The surface this binder covers is mostly helical, with an exposed leucine and two asparagines beside an acidic patch of glutamates. It belongs to a heavy metal transport/detoxification protein from Actinomycetota, and the sequence here may be just one domain of it. Every complex described is a computed model, and every binding outcome is a prediction rather than a measurement.

Target sequence: MATTELSYTVKGMTCNSCKLNVTEEVEQVQGVSEIEVEIETGRLTVRGEGVSDDAVKAAVGEAGYEVVVS

Starting minibinder, 81 residues: SPEFDFANNPDAFDYFFYLFGRYLREYGGEEGARRFAEFLKRYYPEEARRFVRFLRDPASRRFFSERLRRRLDLLIRFLER

Predicted structure:
Amino acid sequence: MATTELSYTVKGMTCNSCKLNVTEEVEQVQGVSEIEVEIETGRLTVRGEGVSDDAVKAAVGEAGYEVVVS
Amino acid sequence: SPEFDFANNPDAFDYFFYLFGRYLREYGGEEGARRFAEFLKRYYPEEARRFVRFLRDPASRRFFSERLRRRLDLLIRFLER
Repeated sequence: MATTELSYTVKGMTCNSCKLNVTEEVEQVQGVSEIEVEIETGRLTVRGEGVSDDAVKAAVGEAGYEVVVS
Repeated sequence: SPEFDFANNPDAFDYFFYLFGRYLREYGGEEGARRFAEFLKRYYPEEARRFVRFLRDPASRRFFSERLRRRLDLLIRFLER
């Protein structure tokens, strides 16, 4: 079972409702099976099969947050 | 001190969002909302009523994504049953 792991730094994720906003949108990206958010660092980790980097960034934007290249 | 008064402490609601996230991850959207509502009604009934009012406040809702709003509306329905 091949899995892809993508990692991002997301600015502005400072609360648990913020984390849920991001999680709910990123879950809809094709191929995503696992999402991990660390509020303290703003780190978003996405795992799945064939997950598009552009699609994850767009979903983060739809949630109202911005990805910073890390 | 507002730190220990769930009725008047905004940080108490952030903890409810933390717990809701755990229920959604463990049980999925509908079952997670149902179980979290049962937990709140059993252990935090007064705080749950204040949480519903907070979740319905237009000032609060503007900060929730459309998908999160749908989850929260489902939670509200279970809380009010």

At the outset, the binder's first helix sets Asp14, Phe17 and Tyr18 around target Asn16, with Phe17 also reaching Leu20. Binder Phe63 and Ser65 hydrogen-bond to target Asn21. From helix 5, Leu68 lies against target Leu20 and Asn21, while Arg67 and Arg71 meet the acidic patch.

## Mutant 1: positions 17 and 71

When Phe17 to Ser and Arg71 to His are introduced into the starting design, predicted binding is greatly weakened. Phe17 lies across target Asn16, Ser17 and Leu20, and Arg71 forms a salt bridge with target Glu24. The mutant cannot be placed reliably on the target. Serine is probably too small to replace the ring, and a mostly neutral histidine is a poor partner for glutamate.

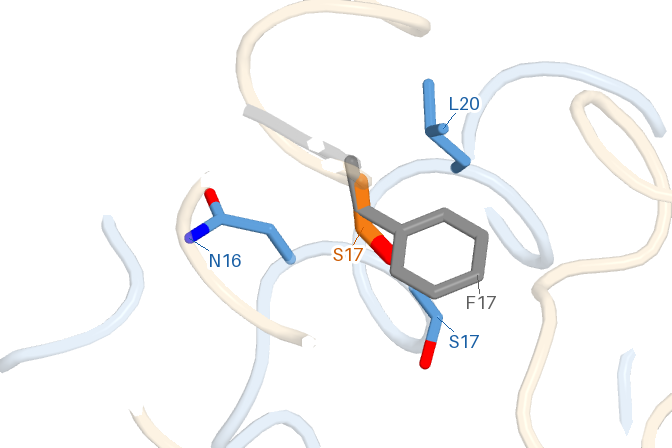
Phe17 to Ser, overlaid on the earlier pose, with the old side chain gray, the new one orange, and target Asn16, Ser17 and Leu20 blue. The close-ups each come from a single predicted structure, whose polar contacts are dashed; the text follows the consensus of the predictions, so the two can differ.

## Mutant 2: positions 65 and 68

Ser65 to His and Leu68 to Val are evaluated together, and the predicted effect is unfavorable. Ser65, in the loop before helix 5, hydrogen-bonds to target Asn21 through both backbone and side chain, while Leu68 covers target Leu20 and Asn21. No dependable binding mode emerges. Histidine may crowd the asparagine, and valine may fall short of the surface that leucine reaches.

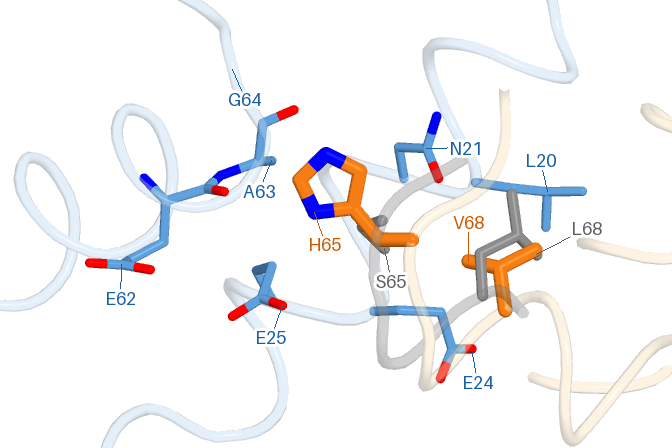
Ser65 to His and Leu68 to Val, with target residues including Leu20, Asn21 and Glu24.

## Mutant 3: positions 17 and 24

The mutant with Phe17 to Trp and Leu24 to Glu is expected to lose much of its affinity. Its placement is uncertain, but the larger indole may not fit where Phe17 meets target Asn16, Ser17 and Leu20. Binder Leu24, also in helix 1, grazes target Leu20 and Glu24, so a glutamate there could face a like charge.

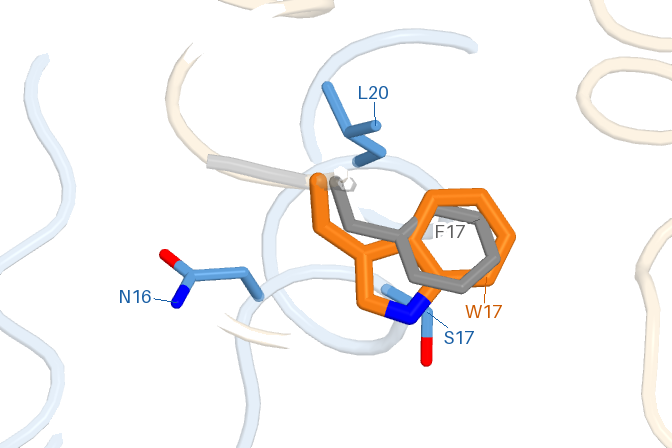
Phe17 to Trp, overlaid on the earlier pose beside target Asn16, Ser17 and Leu20.

## Mutant 4: positions 14, 18 and 71

With Asp14 to Tyr, Tyr18 to Asn and Arg71 to Asn, modeled binding weakens sharply. Asp14 touches target Cys15 and hydrogen-bonds to the backbone and side chain of target Asn16, on which Tyr18 also rests. The mutant has no convincing docked arrangement. It plausibly disturbs that cluster, and it also removes the charge that pairs with target Glu24.

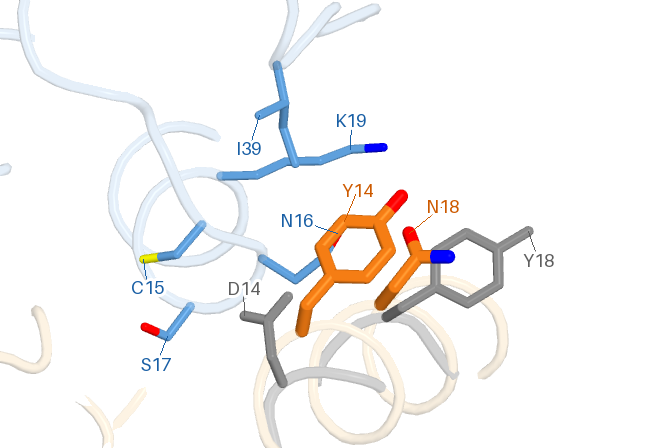
Asp14 to Tyr and Tyr18 to Asn, superposed on the earlier pose near target Cys15, Asn16 and Lys19.

## Mutant 5: positions 53 and 65

For Arg53 to Ala with Ser65 to Thr, the computed call is favorable, and this becomes the current lead. Threonine keeps serine's hydrogen bonds to target Asn21 and adds packing against target Ala63, presumably through its extra methyl group. Binder Arg67 meanwhile stops packing against target Glu25. Position 53, in helix 3, has no persistent target contact either way, so Thr65 is the easier explanation, though the two are not tested apart.

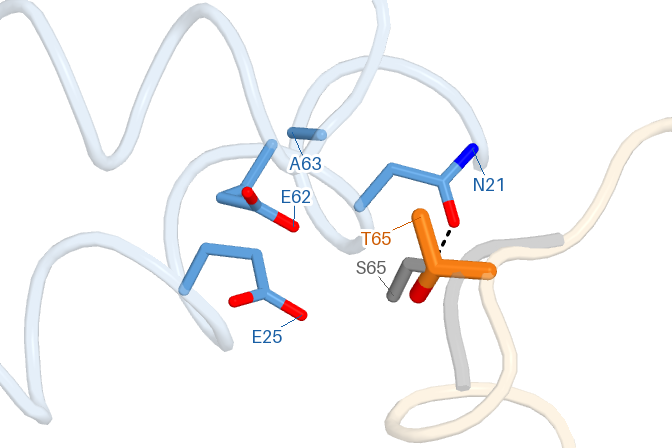
Ser65 to Thr among target Asn21, Glu25, Glu62 and Ala63.

## Mutant 6: positions 17 and 18

The mutant carrying Phe17 to Gln and Tyr18 to Leu is predicted to bind far more weakly than the current lead. Both rings that lean on target Asn16 are gone, and the model no longer settles on a pose. A flexible, polar glutamine probably covers target Leu20 poorly.

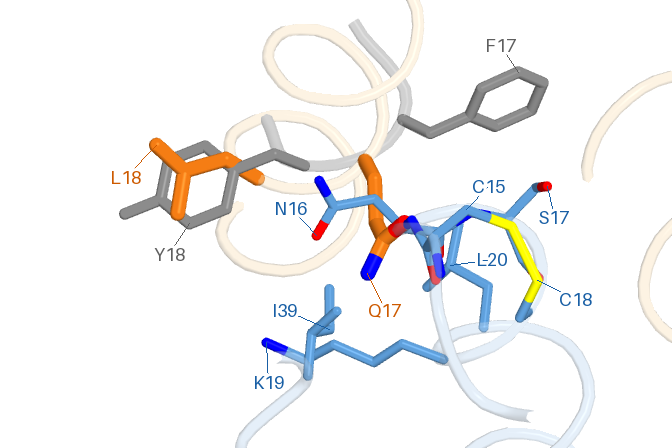
Phe17 to Gln and Tyr18 to Leu, overlaid on the earlier pose near target Asn16, Ser17 and Leu20.

## Mutant 7: positions 24, 25 and 67

When Leu24 to Ala, Arg25 to Lys and Arg67 to Lys enter the current lead, predicted binding falls steeply. In the lead, Arg67 lies along target Glu24 and Gln28 and forms a salt bridge with Glu25. Leu24 only skims the target, and Arg25 has no lasting contact. The mutant retains the charges yet has no reliable pose, suggesting that arginine's shape or leucine's bulk matters.

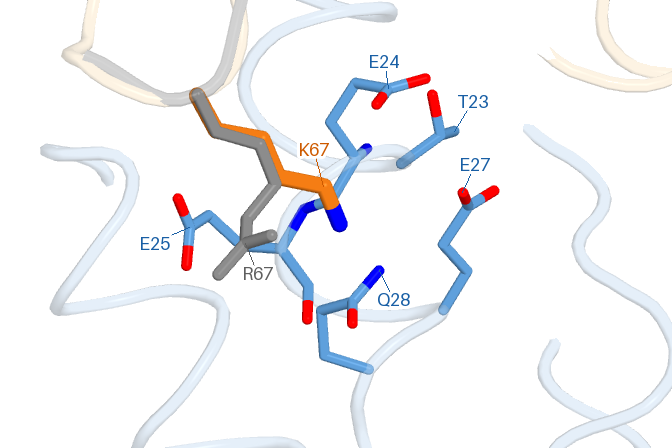
Arg67 to Lys, superposed on the earlier pose beside target Glu24, Glu25 and Gln28.

## Mutant 8: positions 14, 17 and 18

Asp14 to Leu, Phe17 to Gln and Tyr18 to Gln are assessed together, and the prediction is strongly unfavorable. Leucine's side chain cannot accept the hydrogen bonds that Asp14 takes from target Asn16, and the glutamines remove the aromatic surface over target Asn16 and Leu20. Any of these losses could explain why the complex is poorly defined.

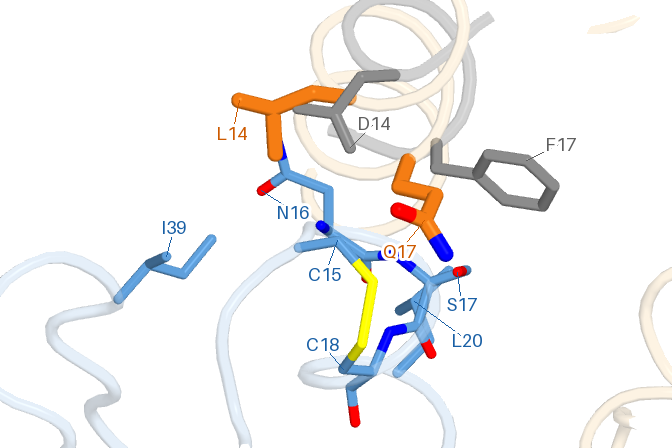
Phe17 to Gln and Asp14 to Leu, overlaid on the earlier pose near target Cys15, Asn16 and Leu20.

## Mutant 9: positions 29 and 36

The mutant with Gly29 to Lys and Phe36 to Leu is expected to keep roughly the affinity of the current lead. Both sites are in helix 2, and neither previously holds on to the target. Lys29 now just brushes target Glu27, Leu36 stays uninvolved, and binder Phe20 gains packing against target Leu20. Neither mutation is carried forward from this mutant.

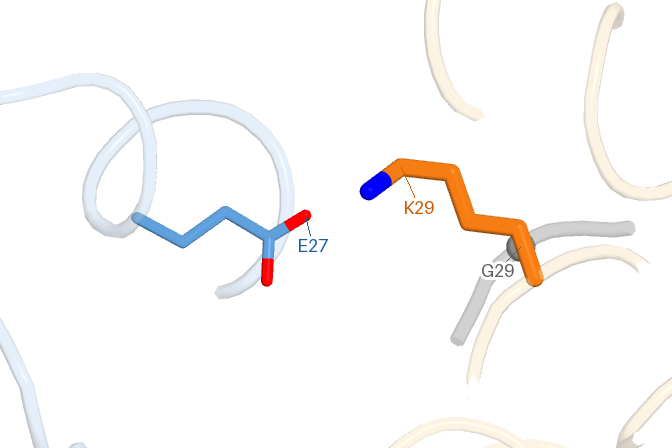
Gly29 to Lys beside target Glu27.

## Mutant 10: positions 14, 18 and 63

Introducing Asp14 to Pro, Tyr18 to Phe and Phe63 to Asp greatly weakens predicted binding, leaving no trustworthy pose. Proline lacks the carboxylate that engages target Asn16 and may strain helix 1. Phe63, in helix 4, bonds to target Asn21 through its backbone, which aspartate might displace by upsetting local packing. The milder change at position 18 cannot be judged in this company.

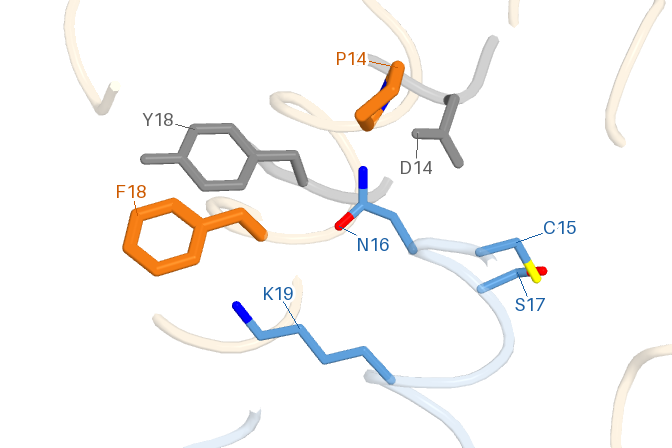
Asp14 to Pro and Tyr18 to Phe, with target Cys15, Asn16, Ser17 and Lys19.

## Mutant 11: positions 6, 24 and 68

For Phe6 to Tyr, Leu24 to Ala and Leu68 to Pro, the computed verdict is strongly unfavorable. In the lead, Phe6 sits in a loop with no regular target contact, Leu24 is marginal, and Leu68 rests on target Leu20. The mutant's binding mode is unresolved. Proline is the natural suspect, since it removes that leucine and probably distorts helix 5, but Ala24 may also contribute.

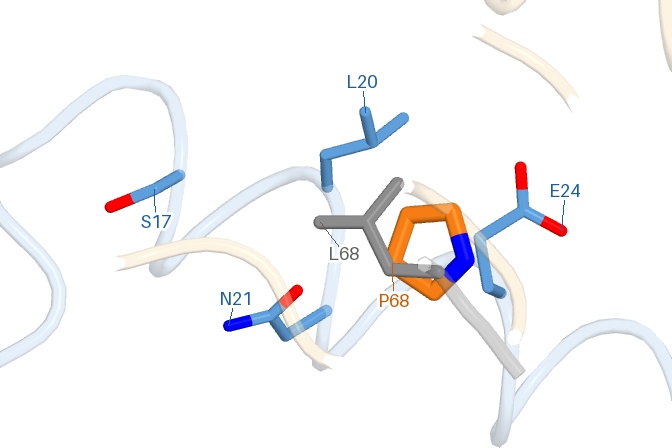
Leu68 to Pro, with target Ser17, Leu20, Asn21 and Glu24.

## Mutant 12: positions 10, 29 and 71

The mutant combining Pro10 to Ala, Gly29 to Lys and Arg71 to Leu is predicted to gain affinity, and it becomes the current lead. Leu71 only grazes target Glu24, where arginine made a salt bridge, while Lys29 now pairs with both target Glu24 and Glu27. Binder Arg67 regains packing on target Glu25, and position 10, in helix 1, stays off the interface. Lys29 made little contact in mutant 9, so removing Arg71 may free the glutamates for it, although the accompanying mutations differ too.

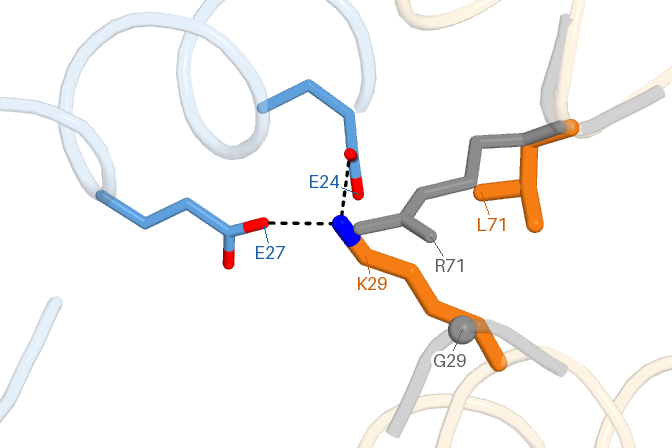
Gly29 to Lys and Arg71 to Leu beside target Glu24 and Glu27.

## Mutant 13: positions 29, 65 and 71

When Lys29 to Gly, Thr65 to Ser and Leu71 to Arg restore the starting residues, modeled binding is much weaker. The Lys29 salt bridges vanish. Ser65 keeps the backbone hydrogen bond to target Asn21 and touches Glu25, but loses the side-chain bond and the packing on Asn21 and Ala63. Arg71 pairs with target Glu24 and Glu27, so bridging those charges is apparently not sufficient.

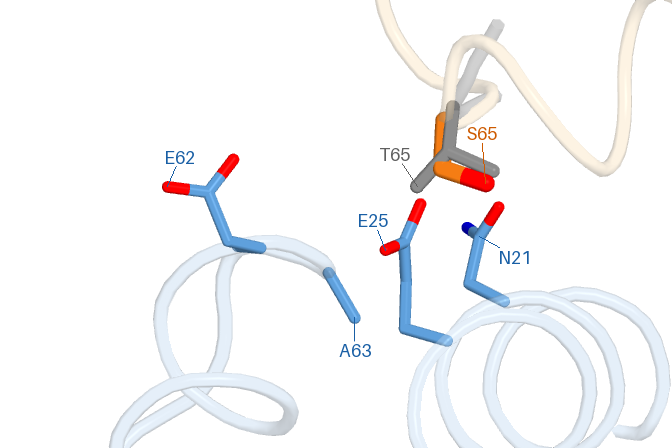
Thr65 to Ser among target Asn21, Glu25, Glu62 and Ala63.

## Mutant 14: positions 15, 63 and 66

Tyr15 to Phe, Phe63 to Met and Glu66 to Pro are evaluated together, and the prediction is favorable, so all three join the current lead. Met63 preserves the backbone hydrogen bond to target Asn21. Positions 15, in helix 1, and 66, at the start of helix 5, make no sustained target contact before or after. The contacts do not explain the gain, though proline often suits a helix's first turn.

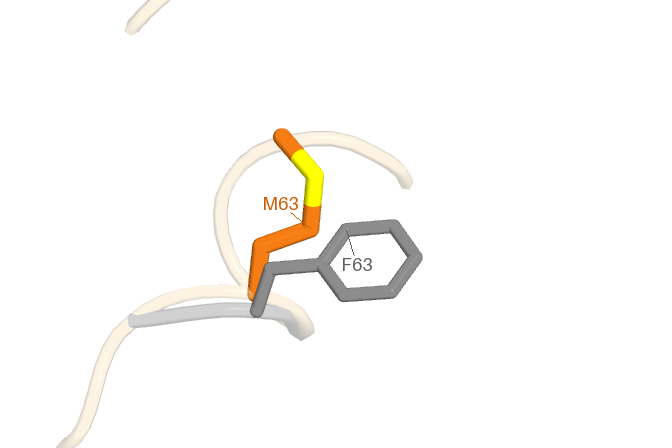
Phe63 to Met, with no target residue near enough to be drawn.

## Mutant 15: positions 14, 65 and 71

The mutant with Asp14 to Phe, Thr65 to Ile and Leu71 to Tyr is expected to lose a great deal of affinity. It gives up the side chains that hydrogen-bond to target Asn16 and Asn21, and puts a ring where Leu71 now rests against target Glu24. No clear pose remains, plausibly because both polar anchors are disturbed at once.

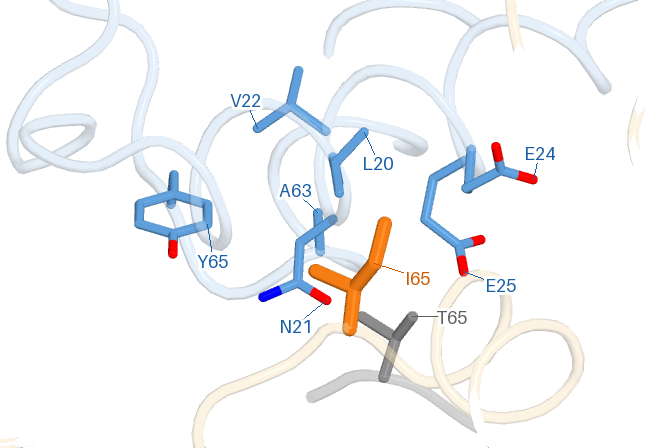
Thr65 to Ile, overlaid on the earlier pose near target Asn21, Glu25 and Ala63.

## Mutant 16: positions 64, 67 and 71

With Phe64 to Leu, Arg67 to Asn and Leu71 to Tyr in the current lead, predicted binding drops sharply and the docking becomes uncertain. Short, neutral asparagine cannot reproduce Arg67's salt bridge to target Glu25, and Tyr71 may crowd target Glu24. The loop residue Phe64 only lightly touches target Ser17 and Asn21, but could support the binder's own fold.

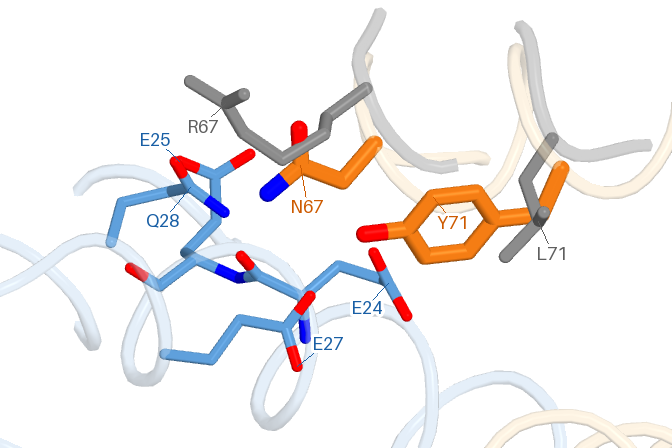
Arg67 to Asn and Leu71 to Tyr, superposed on the earlier pose beside target Glu24, Glu25, Glu27 and Gln28.

## Mutant 17: positions 18 and 21

For Tyr18 to Gln with Gly21 to Val, the computed call is strongly unfavorable. Gln18 still lies against target Asn16. In helix 1, Val21 presses on target Lys19 and Leu20, whereas glycine scarcely met Leu20. The added contact does not itself explain the loss. Valine may hold the helix away from the target, or glutamine may be a poor substitute for the ring.

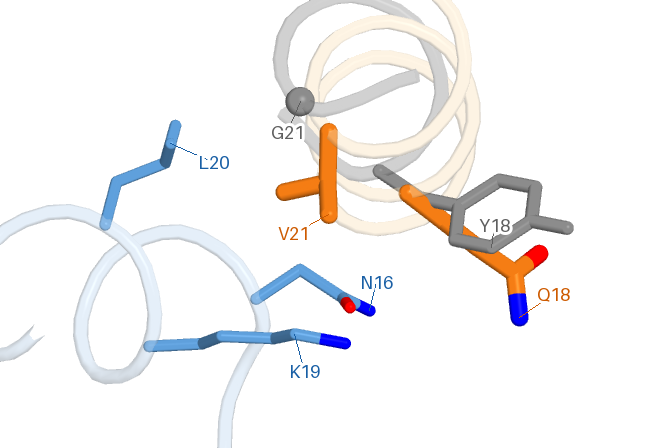
Gly21 to Val and Tyr18 to Gln, with target Asn16, Lys19 and Leu20.

## Mutant 18: positions 3, 24 and 81

The mutant with Glu3 to His, Leu24 to Met and Arg81 to Gln is predicted to gain affinity, and it takes over as the current lead. Met24 skims target Leu20 and Glu24 as leucine did, and positions 3 and 81, in the terminal loops, remain outside the interface. Binder Asp14 gains a hydrogen bond from its backbone to target Asn16. That may reflect a subtle reseating, but no single mutation can be credited.

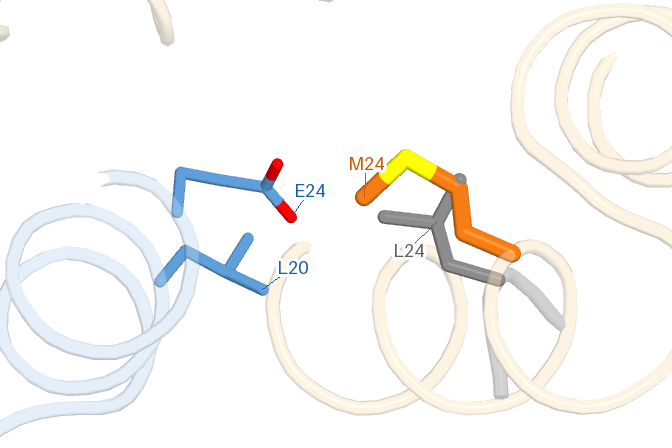
Leu24 to Met beside target Leu20 and Glu24.

## The resulting design

Mutant 18 is the best design overall, and is predicted to bind far better than the start. It accumulates the mutations of mutants 5, 12, 14 and 18.

Final sequence: SPHFDFANNADAFDFFFYLFGRYMREYGKEEGARRFAEFLKRYYPEEARRFVAFLRDPASRRMFTPRLRRLLDLLIRFLEQ

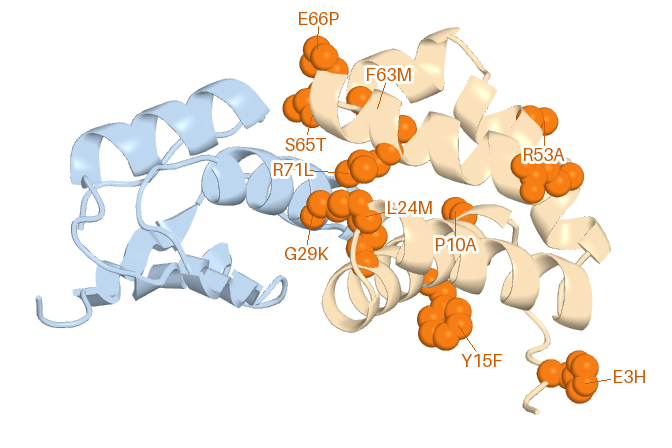
The whole final complex, with the target pale blue, the binder pale orange and side chains that differ from the start as orange spheres.

## What this target wants

Around target Asn16 and Leu20, the predictions favor a small hydrogen-bond acceptor at binder position 14, aromatic rings at 17 and 18, and a leucine at 68. In the best design Asp14, Phe17 and Tyr18 provide the first of these clusters, with Gly21 leaving room nearby. Target Asn21 is best met by the backbone of position 63 and by threonine at 65, which combines hydrogen bonding with packing on target Ala63. At the acidic patch, the favored arrangement has Arg67 on target Glu25 and Lys29 on target Glu24 and Glu27, with Leu71 alongside.

The models argue against trading Asp14 for a nonpolar or aromatic residue, making position 17 polar or larger, putting bulk at 21 or 65, shortening Arg67, placing valine or proline at 68, or placing tyrosine at 71. Each of these was tried alongside other mutations, so the cautions are inferences from combinations.